An acidic, largely helical surface poses a chemical problem: its carboxylates are well solvated, and a binder must compensate for the water it displaces while finding the few nonpolar side chains among them. Here that surface belongs to type II secretion system protein I/J from Planctomycetota bacteria, and the binder is a nanobody.

Target sequence: MKNRKSHRQRTGFTLIETLIATAFLAAAMGMTLKMHQSRLDFERISLQRLTDQLAIENIAERLVAVDDESLSDTAAELADQAGGQVNVDPFESGSTRGQHLTITIDSAGGPLVHHVWRLEPES

Starting nanobody: DVQLVESGGGVVQPGGSLRLSCVASGYISSLLWIGWYRQAPGKEREKVAHIFNSGSLTYADSAKGRFTISRDESKNTVYLQMNSLRPEDTAAYYCRALDFDRVRNYWGQGTLVTVSS

Co-folded model of the target and the binder:
Amino acid sequence: MKNRKSHRQRTGFTLIETLIATAFLAAAMGMTLKMHQSRLDFERISLQRLTDQLAIENIAERLVAVDDESLSDTAAELADQAGGQVNVDPFESGSTRGQHLTITIDSAGGPLVHHVWRLEPES
Amino acid sequence: DVQLVESGGGVVQPGGSLRLSCVASGYISSLLWIGWYRQAPGKEREKVAHIFNSGSLTYADSAKGRFTISRDESKNTVYLQMNSLRPEDTAAYYCRALDFDRVRNYWGQGTLVTVSS
């Protein structure tokens, strides 16, 4: 009696298994890419915010030395160029007088606010 | 450093017009603004106008609607066009500039404007 071979077949089950595995791998790679992009975005925003903080502090230091006659215009222009605003309020504390500046700059992740006090020279 | 030279002052009748000029020379690329200040006899010095490096303009309330500040970058010259002049505009007019990076103020020697009949 001739025994040619046992009938052992591969079904379409192998094709479906391959498609499912490929879809799972693509989803896993997609999630990995999204996480990597989120990390890069956070690093970019943090760097922008640090740069803006250094700029606001530099502006504040220089404004302390600006004369009273030009302070309001100078502060307003610098804040406008930086995408923000400056409030200039007079203050008195005992015999000490001066201006209180509140500098606000729009930044990635929210506004930055810096306060500086400048004293009037005594006569 | 920066040097500022004013010109264009003189005597004019009420309602007349005058144009002041301020020629800036030296290291002017870092100036934040150039502007005009004035001091009338017996009065405190006051701002008249600023022109900023951005092109932004500001005016004192007494100057709004009558005075115009402008700049000719090819000549490094800032102008103050004064229209509808009044006797209370009589003052010494000074060109002024601010280098904000160095926090340095520059002043011209001034030009006299007299508004009288």
């Amino acid at each position: 009696m001739k025994n040619r071979k046992s009938h052992r077949q591969r079904t379409g089950f192998t094709l479906i298994e391959t498609l499912i595995a490929t879809a799972f791998l693509a989803a896993a790679m997609g999630m990995t890419l999204k996480m990597h992009q989120s990390r890069l975005d956070f690093e970019r925003i943090s760097l922008q915010r640090l740069t803006d903080q250094l700029a606001i502090e530099n502006i504040a230091e220089r404004l302390v030395a600006v004369d009273d006659e030009s302070l309001s215009d100078t502060a307003a222009e610098l804040a406008d160029q930086a995408g923000g605003q400056v409030n200039v309020d007079p203050f008195e504390s005992g015999s000490t007088r001066g201006q209180h500046l509140t500098i606000t700059i729009d930044s990635a992740g929210g506004p930055l606010v810096h306060h500086v006090w400048r004293l009037e020279p005594e006569s | 450093d920066v040097q500022l030279v004013e010109s264009g002052g003189g005597v004019v009748q009420p309602g007349g017009s005058l144009r002041l000029s301020c020629v800036a020379s030296g290291y002017i690329s870092s100036l934040l603004w150039i502007g005009w200040y004035r001091q009338a006899p017996g009065k405190e010095r006051e701002k008249v106008a600023h022109i900023f490096n951005s092109g932004s303009l500001t005016y004192a309330d007494s100057a709004k609607g009558r005075f115009t500040i402008s700049r000719d970058e090819s000549k490094n010259t800032v102008y103050l066009q004064m229209n509808s002049l009044r006797p209370e505009d009589t003052a010494a007019y000074y060109c002024r500039a601010l280098d904000f990076d160095r926090v340095r103020n520059y002043w011209g020697q001034g030009t006299l404007v007299t508004v009288s009949s």

All structures are computed, and each effect comes from comparing predicted interfaces, not from measurement. Numbering is sequential along each chain rather than by an antibody scheme. Every change is in the binder and is made on the parent, the best design so far.

## Variant 1: position 54

S54→G, compared with the parent, is predicted to roughly preserve affinity. The serine's hydrogen bond to target E77 disappears, and the nanobody docks differently, with the glycine grazing target R44. The change is not kept.

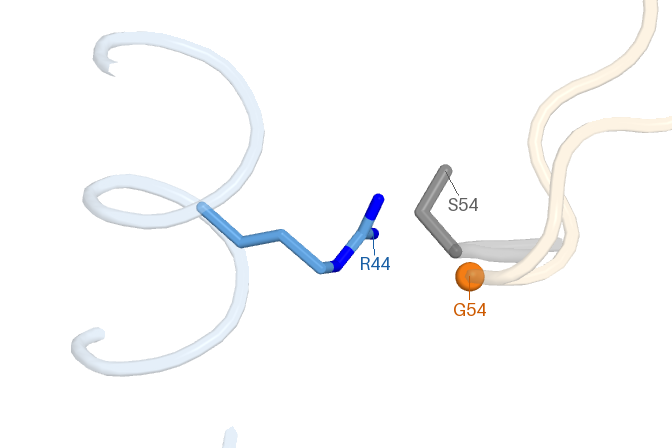
S54→G near target R44, with the old binder overlaid on the new pose (old side chain gray, new orange, target blue). Each close-up shows one of several predicted models, with close polar atoms joined by dashes; the description keeps to bonds found in a majority of the models.

## Variant 2: positions 33 and 58

W33→S/T58→R appears to impair modelled binding severely. In the parent, the tryptophan lies against target S70 and hydrogen-bonds to target T74, while the threonine hydrogen-bonds to target D73. The variant cannot be placed reliably, and neither change can be blamed alone.

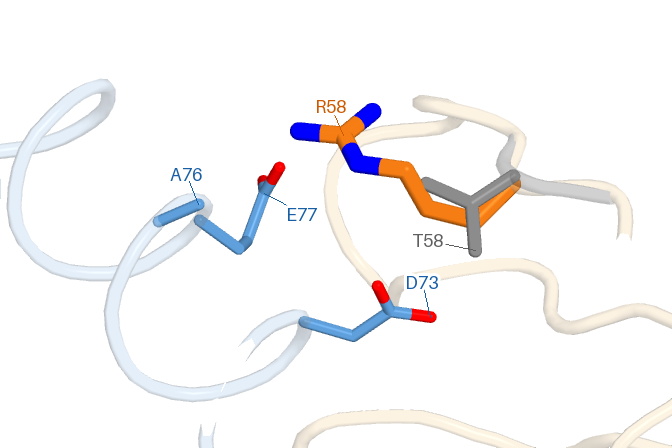
T58→R overlaid on the parent's pose, near target D73, A76 and E77.

## Variant 3: position 52

For F52→R, we'd expect binding to be far weaker than the parent's. The phenylalanine rests on target D73 and E77. Arginine would complement their charge yet yields no dependable complex, suggesting that the ring's packing matters more.

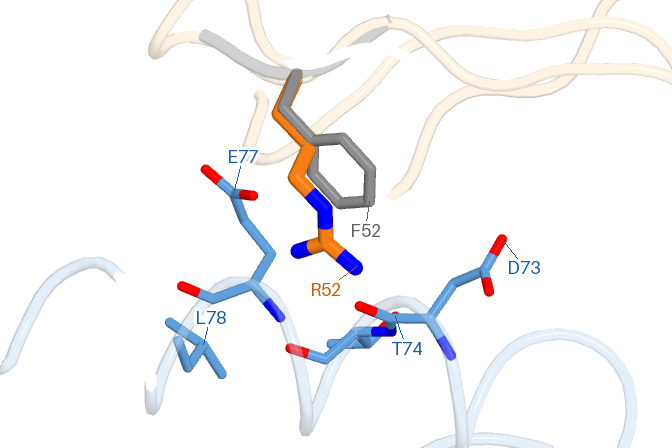
F52→R overlaid on the parent's pose, near target D73 and E77.

## Variant 4: positions 98, 100 and 103

Against the parent, L98→F/F100→Y/V103→A likely wins on predicted binding. Where leucine only brushed target T74, binder F98 covers target R62, A65 and V66. Binder Y100 retains packing against target R62 and L78 and adds a backbone hydrogen bond to the former, while the alanine keeps only the valine's contact with that arginine. Binder D101 trades its salt bridge to target R62 for a backbone hydrogen bond. Better nonpolar coverage may explain the gain, and all three changes are carried forward.

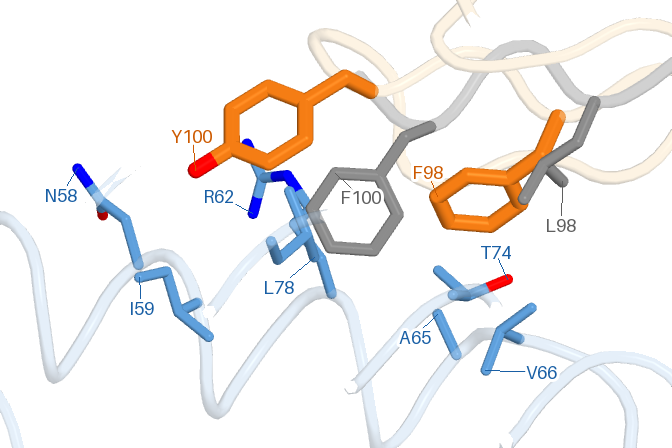
L98→F/F100→Y with target R62, A65, V66 and L78.

## Variant 5: position 32

L32→I is predicted to reduce affinity sharply relative to the parent. The leucine sits against target L78, and its isomer gives no reliable docking. Branching nearer the backbone may fit this spot less well.

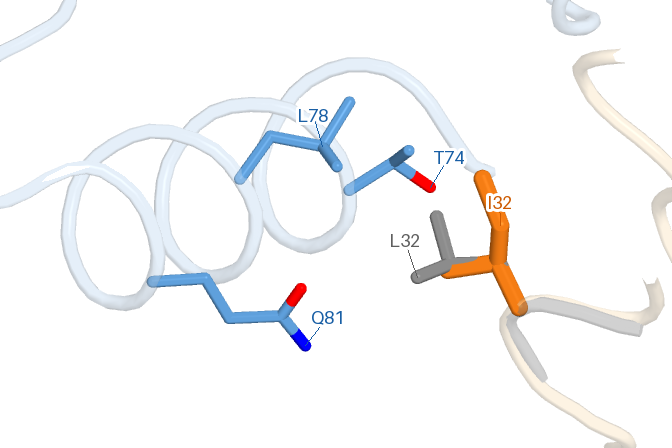
L32→I overlaid on the parent's pose, near target L78.

## Variant 6: position 96

R96→K appears to improve computed binding and is kept. Lysine preserves the salt bridge to target D67 without the arginine's packing there. Elsewhere, binder Y100 gains a hydrogen bond to target N58, and binder F98 leaves target R62. The smaller cation may let CDR3 settle differently.

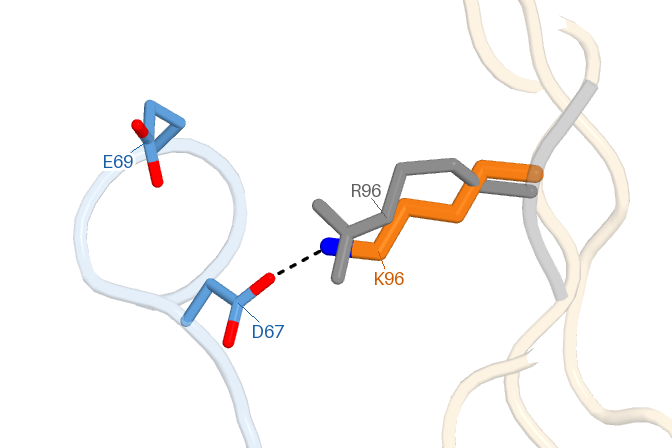
R96→K with target D67 and E69.

## Variant 7: position 33

With W33→T, we'd expect much weaker binding than the parent's. No trustworthy complex emerges, probably because threonine is too small to replace an indole that both covers target S70 and hydrogen-bonds to target T74.

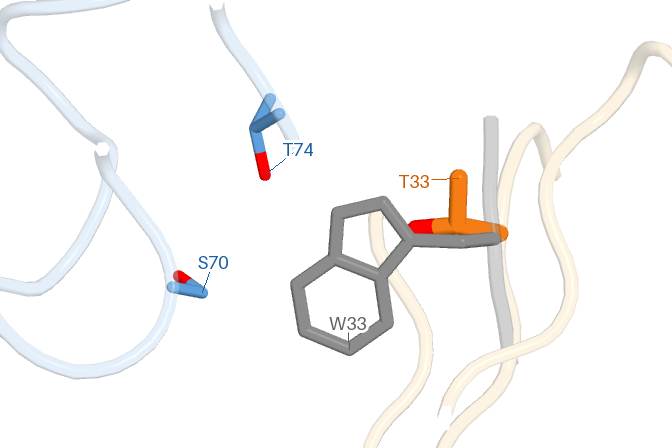
W33→T overlaid on the parent's pose, near target S70 and T74.

## Variant 8: positions 32, 58 and 101

Against the parent, L32→I/T58→S/D101→E likely loses on modelled binding. Each replacement keeps its predecessor's contacts: isoleucine with target L78, serine with target D73, and glutamate with target R62. The contacts therefore do not explain the loss.

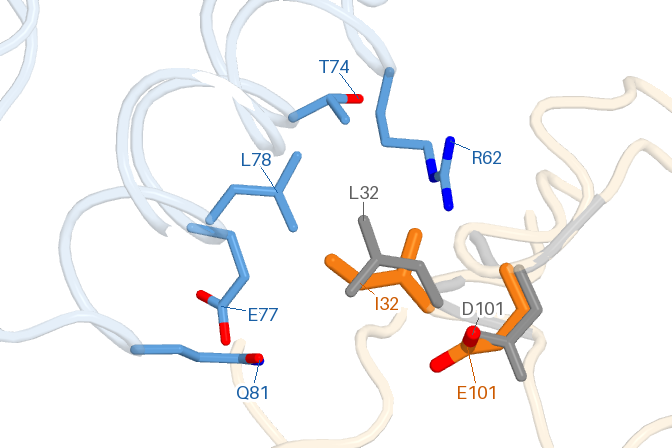
L32→I/D101→E with target R62 and L78.

## Variant 9: positions 58 and 98

T58→R/F98→T is predicted to lower affinity far below the parent's, with no clear binding mode. It removes both the hydroxyl that engages target D73 and the ring covering target A65 and V66. Either loss could be responsible.

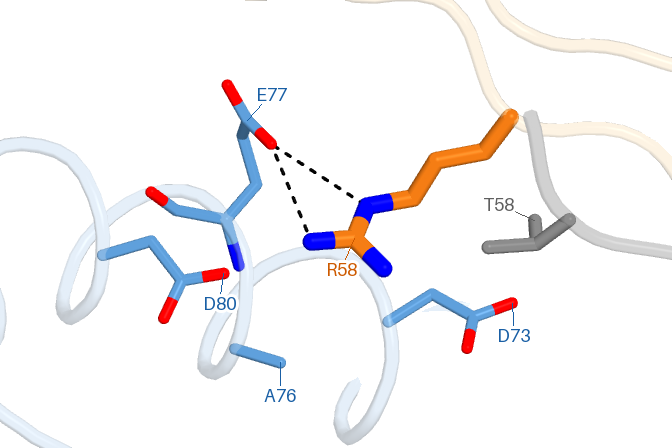
T58→R with target D73, A76, E77 and D80.

## Variant 10: positions 52 and 103

F52→N/A103→L appears to weaken predicted binding greatly, leaving the placement uncertain. The parent's phenylalanine spans target D73, T74 and E77, whereas its alanine only skims target R62 and A65. Losing the ring is a plausible cause, as in variant 3, but the bulkier leucine may contribute.

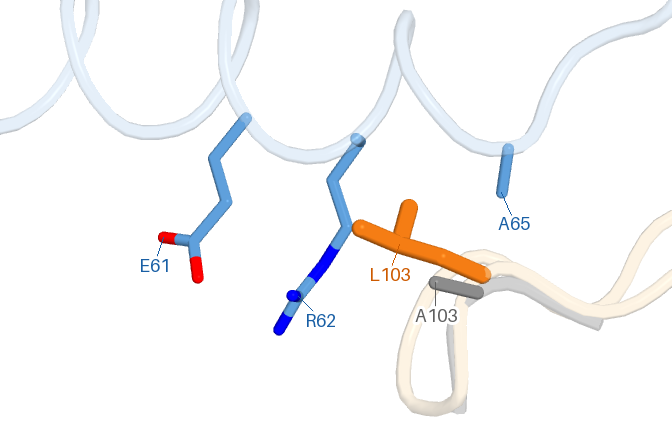
A103→L overlaid on the parent's pose, near target E61, R62 and A65.

## Variant 11: position 98

For F98→L, binding is expected to be far weaker than the parent's. Without the ring on target A65 and V66, the nanobody finds no convincing position. This reversion isolates one change from variant 4 and suggests that the current interface depends on the broader aromatic surface.

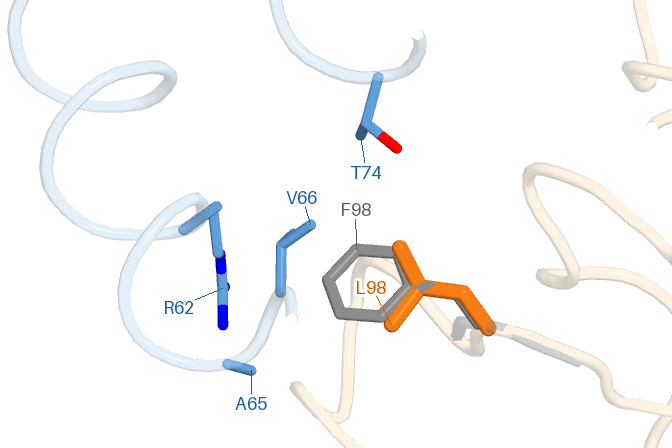
F98→L with target R62, A65, V66 and T74.

## Variant 12: position 32

Against the parent, L32→R likely loses heavily on predicted binding. A long, charged side chain replaces the nonpolar partner of target L78, and docking becomes unreliable. Together with the isoleucine result, this suggests a need for both leucine's shape and its hydrophobicity.

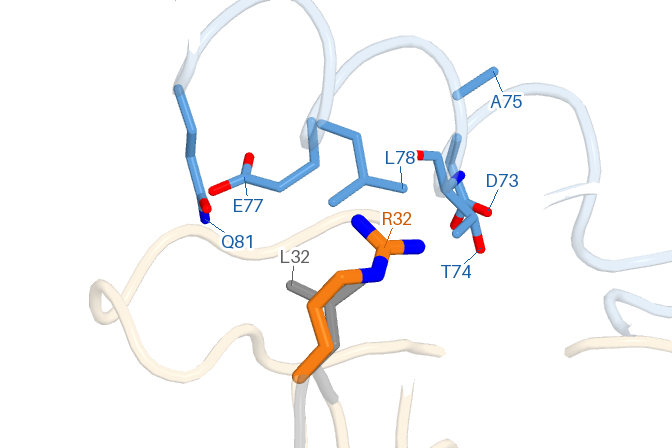
L32→R overlaid on the parent's pose, near target T74, E77 and L78.

## Variant 13: positions 52, 100 and 105

F52→Y/Y100→F/N105→I, compared with the parent, is predicted to cut affinity steeply. The ring over target D73, T74 and E77 gains a hydroxyl, while the tyrosine bonded to target N58 and the asparagine bonded to the backbone of target A65 become nonpolar. Lost hydrogen bonds may matter, but the complex is uncertain and the effects cannot be separated.

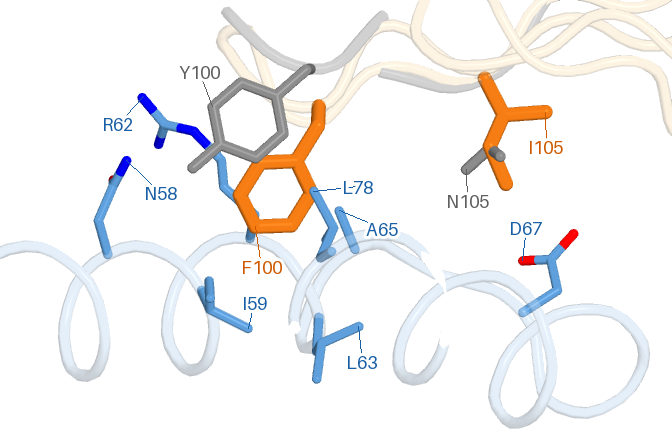
Y100→F/N105→I overlaid on the parent's pose, near target N58, R62 and A65.

## Variant 14: position 56

S56→R appears to strengthen modelled binding and is carried forward. Serine scarcely reaches target E77, whereas the longer arginine forms a salt bridge with it. Binder K96 also gains a salt bridge to target E69, and binder Y37 and K96 hydrogen-bond to target S70. These additions seem to outweigh the lost bond between binder Y100 and target N58.

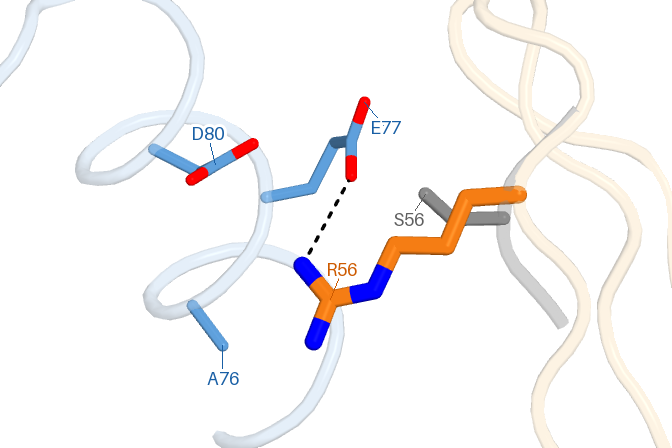
S56→R with target A76, E77 and D80.

## Variant 15: positions 53, 57 and 96

For N53→S/L57→A/K96→R, we'd expect binding to fall far short of the parent's. Serine loses the asparagine's hydrogen bond to target Q81, and binder position 57 makes no lasting contact either way. Arginine keeps the salt bridge to target D67 but lacks lysine's links to target E69 and S70. Binder Y37 and N105 also lose hydrogen bonds, so a thinner polar network is a plausible cause.

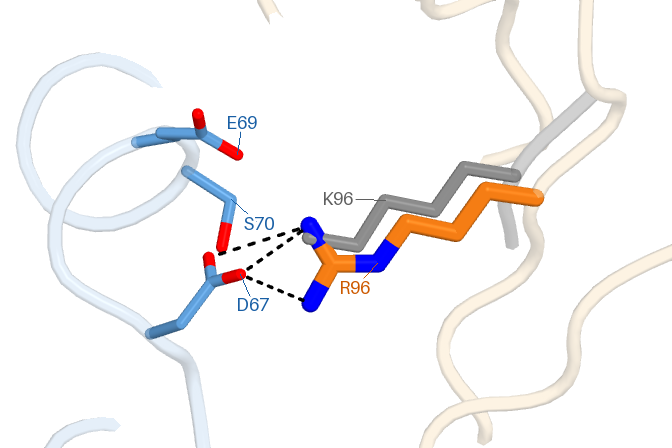
K96→R with target D67, E69 and S70.

## Variant 16: positions 54, 100 and 105

Against the parent, S54→T/Y100→E/N105→S likely loses by a wide margin on computed binding. Threonine keeps the hydrogen bond to target E77, and both the glutamate and binder D101 gain salt bridges to target R62. However, serine gives up the asparagine's hydrogen bonds to target A65 and D67, and binder K96 loses its bridge to target E69. The new charge pairs apparently cannot compensate.

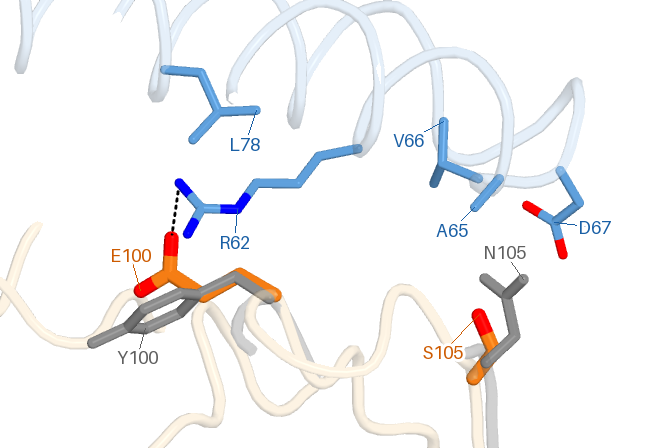
Y100→E/N105→S with target R62, A65 and D67.

## Variant 17: positions 34 and 52

I34→V/F52→Y is predicted to enhance affinity over the parent, and both changes are kept. Neither isoleucine nor valine touches the target consistently. Tyrosine stays on target E77 but leaves target D73, which also loses hydrogen bonds from binder H50 and T58, while binder W107 now meets target E69. These contacts do not clearly explain the gain, although tyrosine, also present in variant 13, is evidently tolerated here.

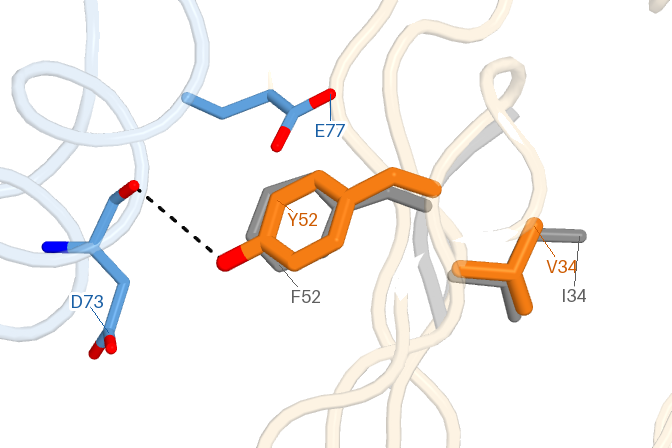
I34→V/F52→Y with target D73 and E77.

## Variant 18: position 56

R56→K appears to leave predicted binding about the same. The parent's arginine pairs with target E77 and D80, and lysine with only the first, suggesting that this shared salt bridge supplies most of the benefit. Arginine is retained.

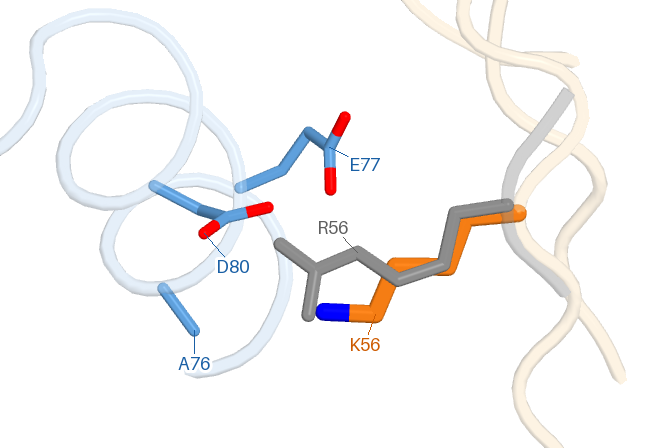
R56→K with target A76, E77 and D80.

## The resulting design

Variant 17 is the best design and is predicted to bind far better than the start, with a confidently modelled interface. It carries I34→V/F52→Y/S56→R/R96→K/L98→F/F100→Y/V103→A.

Final sequence: DVQLVESGGGVVQPGGSLRLSCVASGYISSLLWVGWYRQAPGKEREKVAHIYNSGRLTYADSAKGRFTISRDESKNTVYLQMNSLRPEDTAAYYCKAFDYDRARNYWGQGTLVTVSS

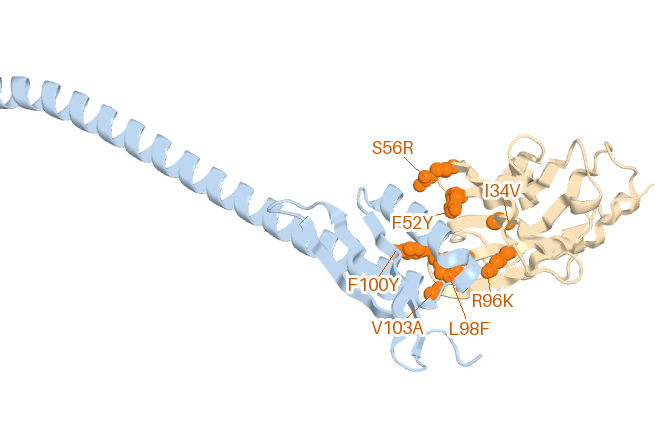
The final complex, with the target pale blue, the binder pale orange and side chains that differ from the start as orange spheres.

The predictions favor cations placed within reach of the target's acids: lysine at binder position 96 for target D67 and E69, and arginine or lysine at binder position 56 for target E77. Binder R45 and K47, never varied, pair with target E69 and D73.

They also favor close packing, with binder L32 on target L78, binder W33 at target S70 and T74, an aromatic ring at binder position 52 over target E77, and binder F98 against target V66. Binder N53, Y100 and N105 add hydrogen bonds, though their value is inferred only from combined changes.

The changes to avoid are shrinking binder W33 or F98, substituting isoleucine for binder L32, and placing arginine at binder position 32 or 52. Even on this acidic surface, added positive charge is predicted to help where it extends a marginal contact, and to hurt where it replaces those packing side chains.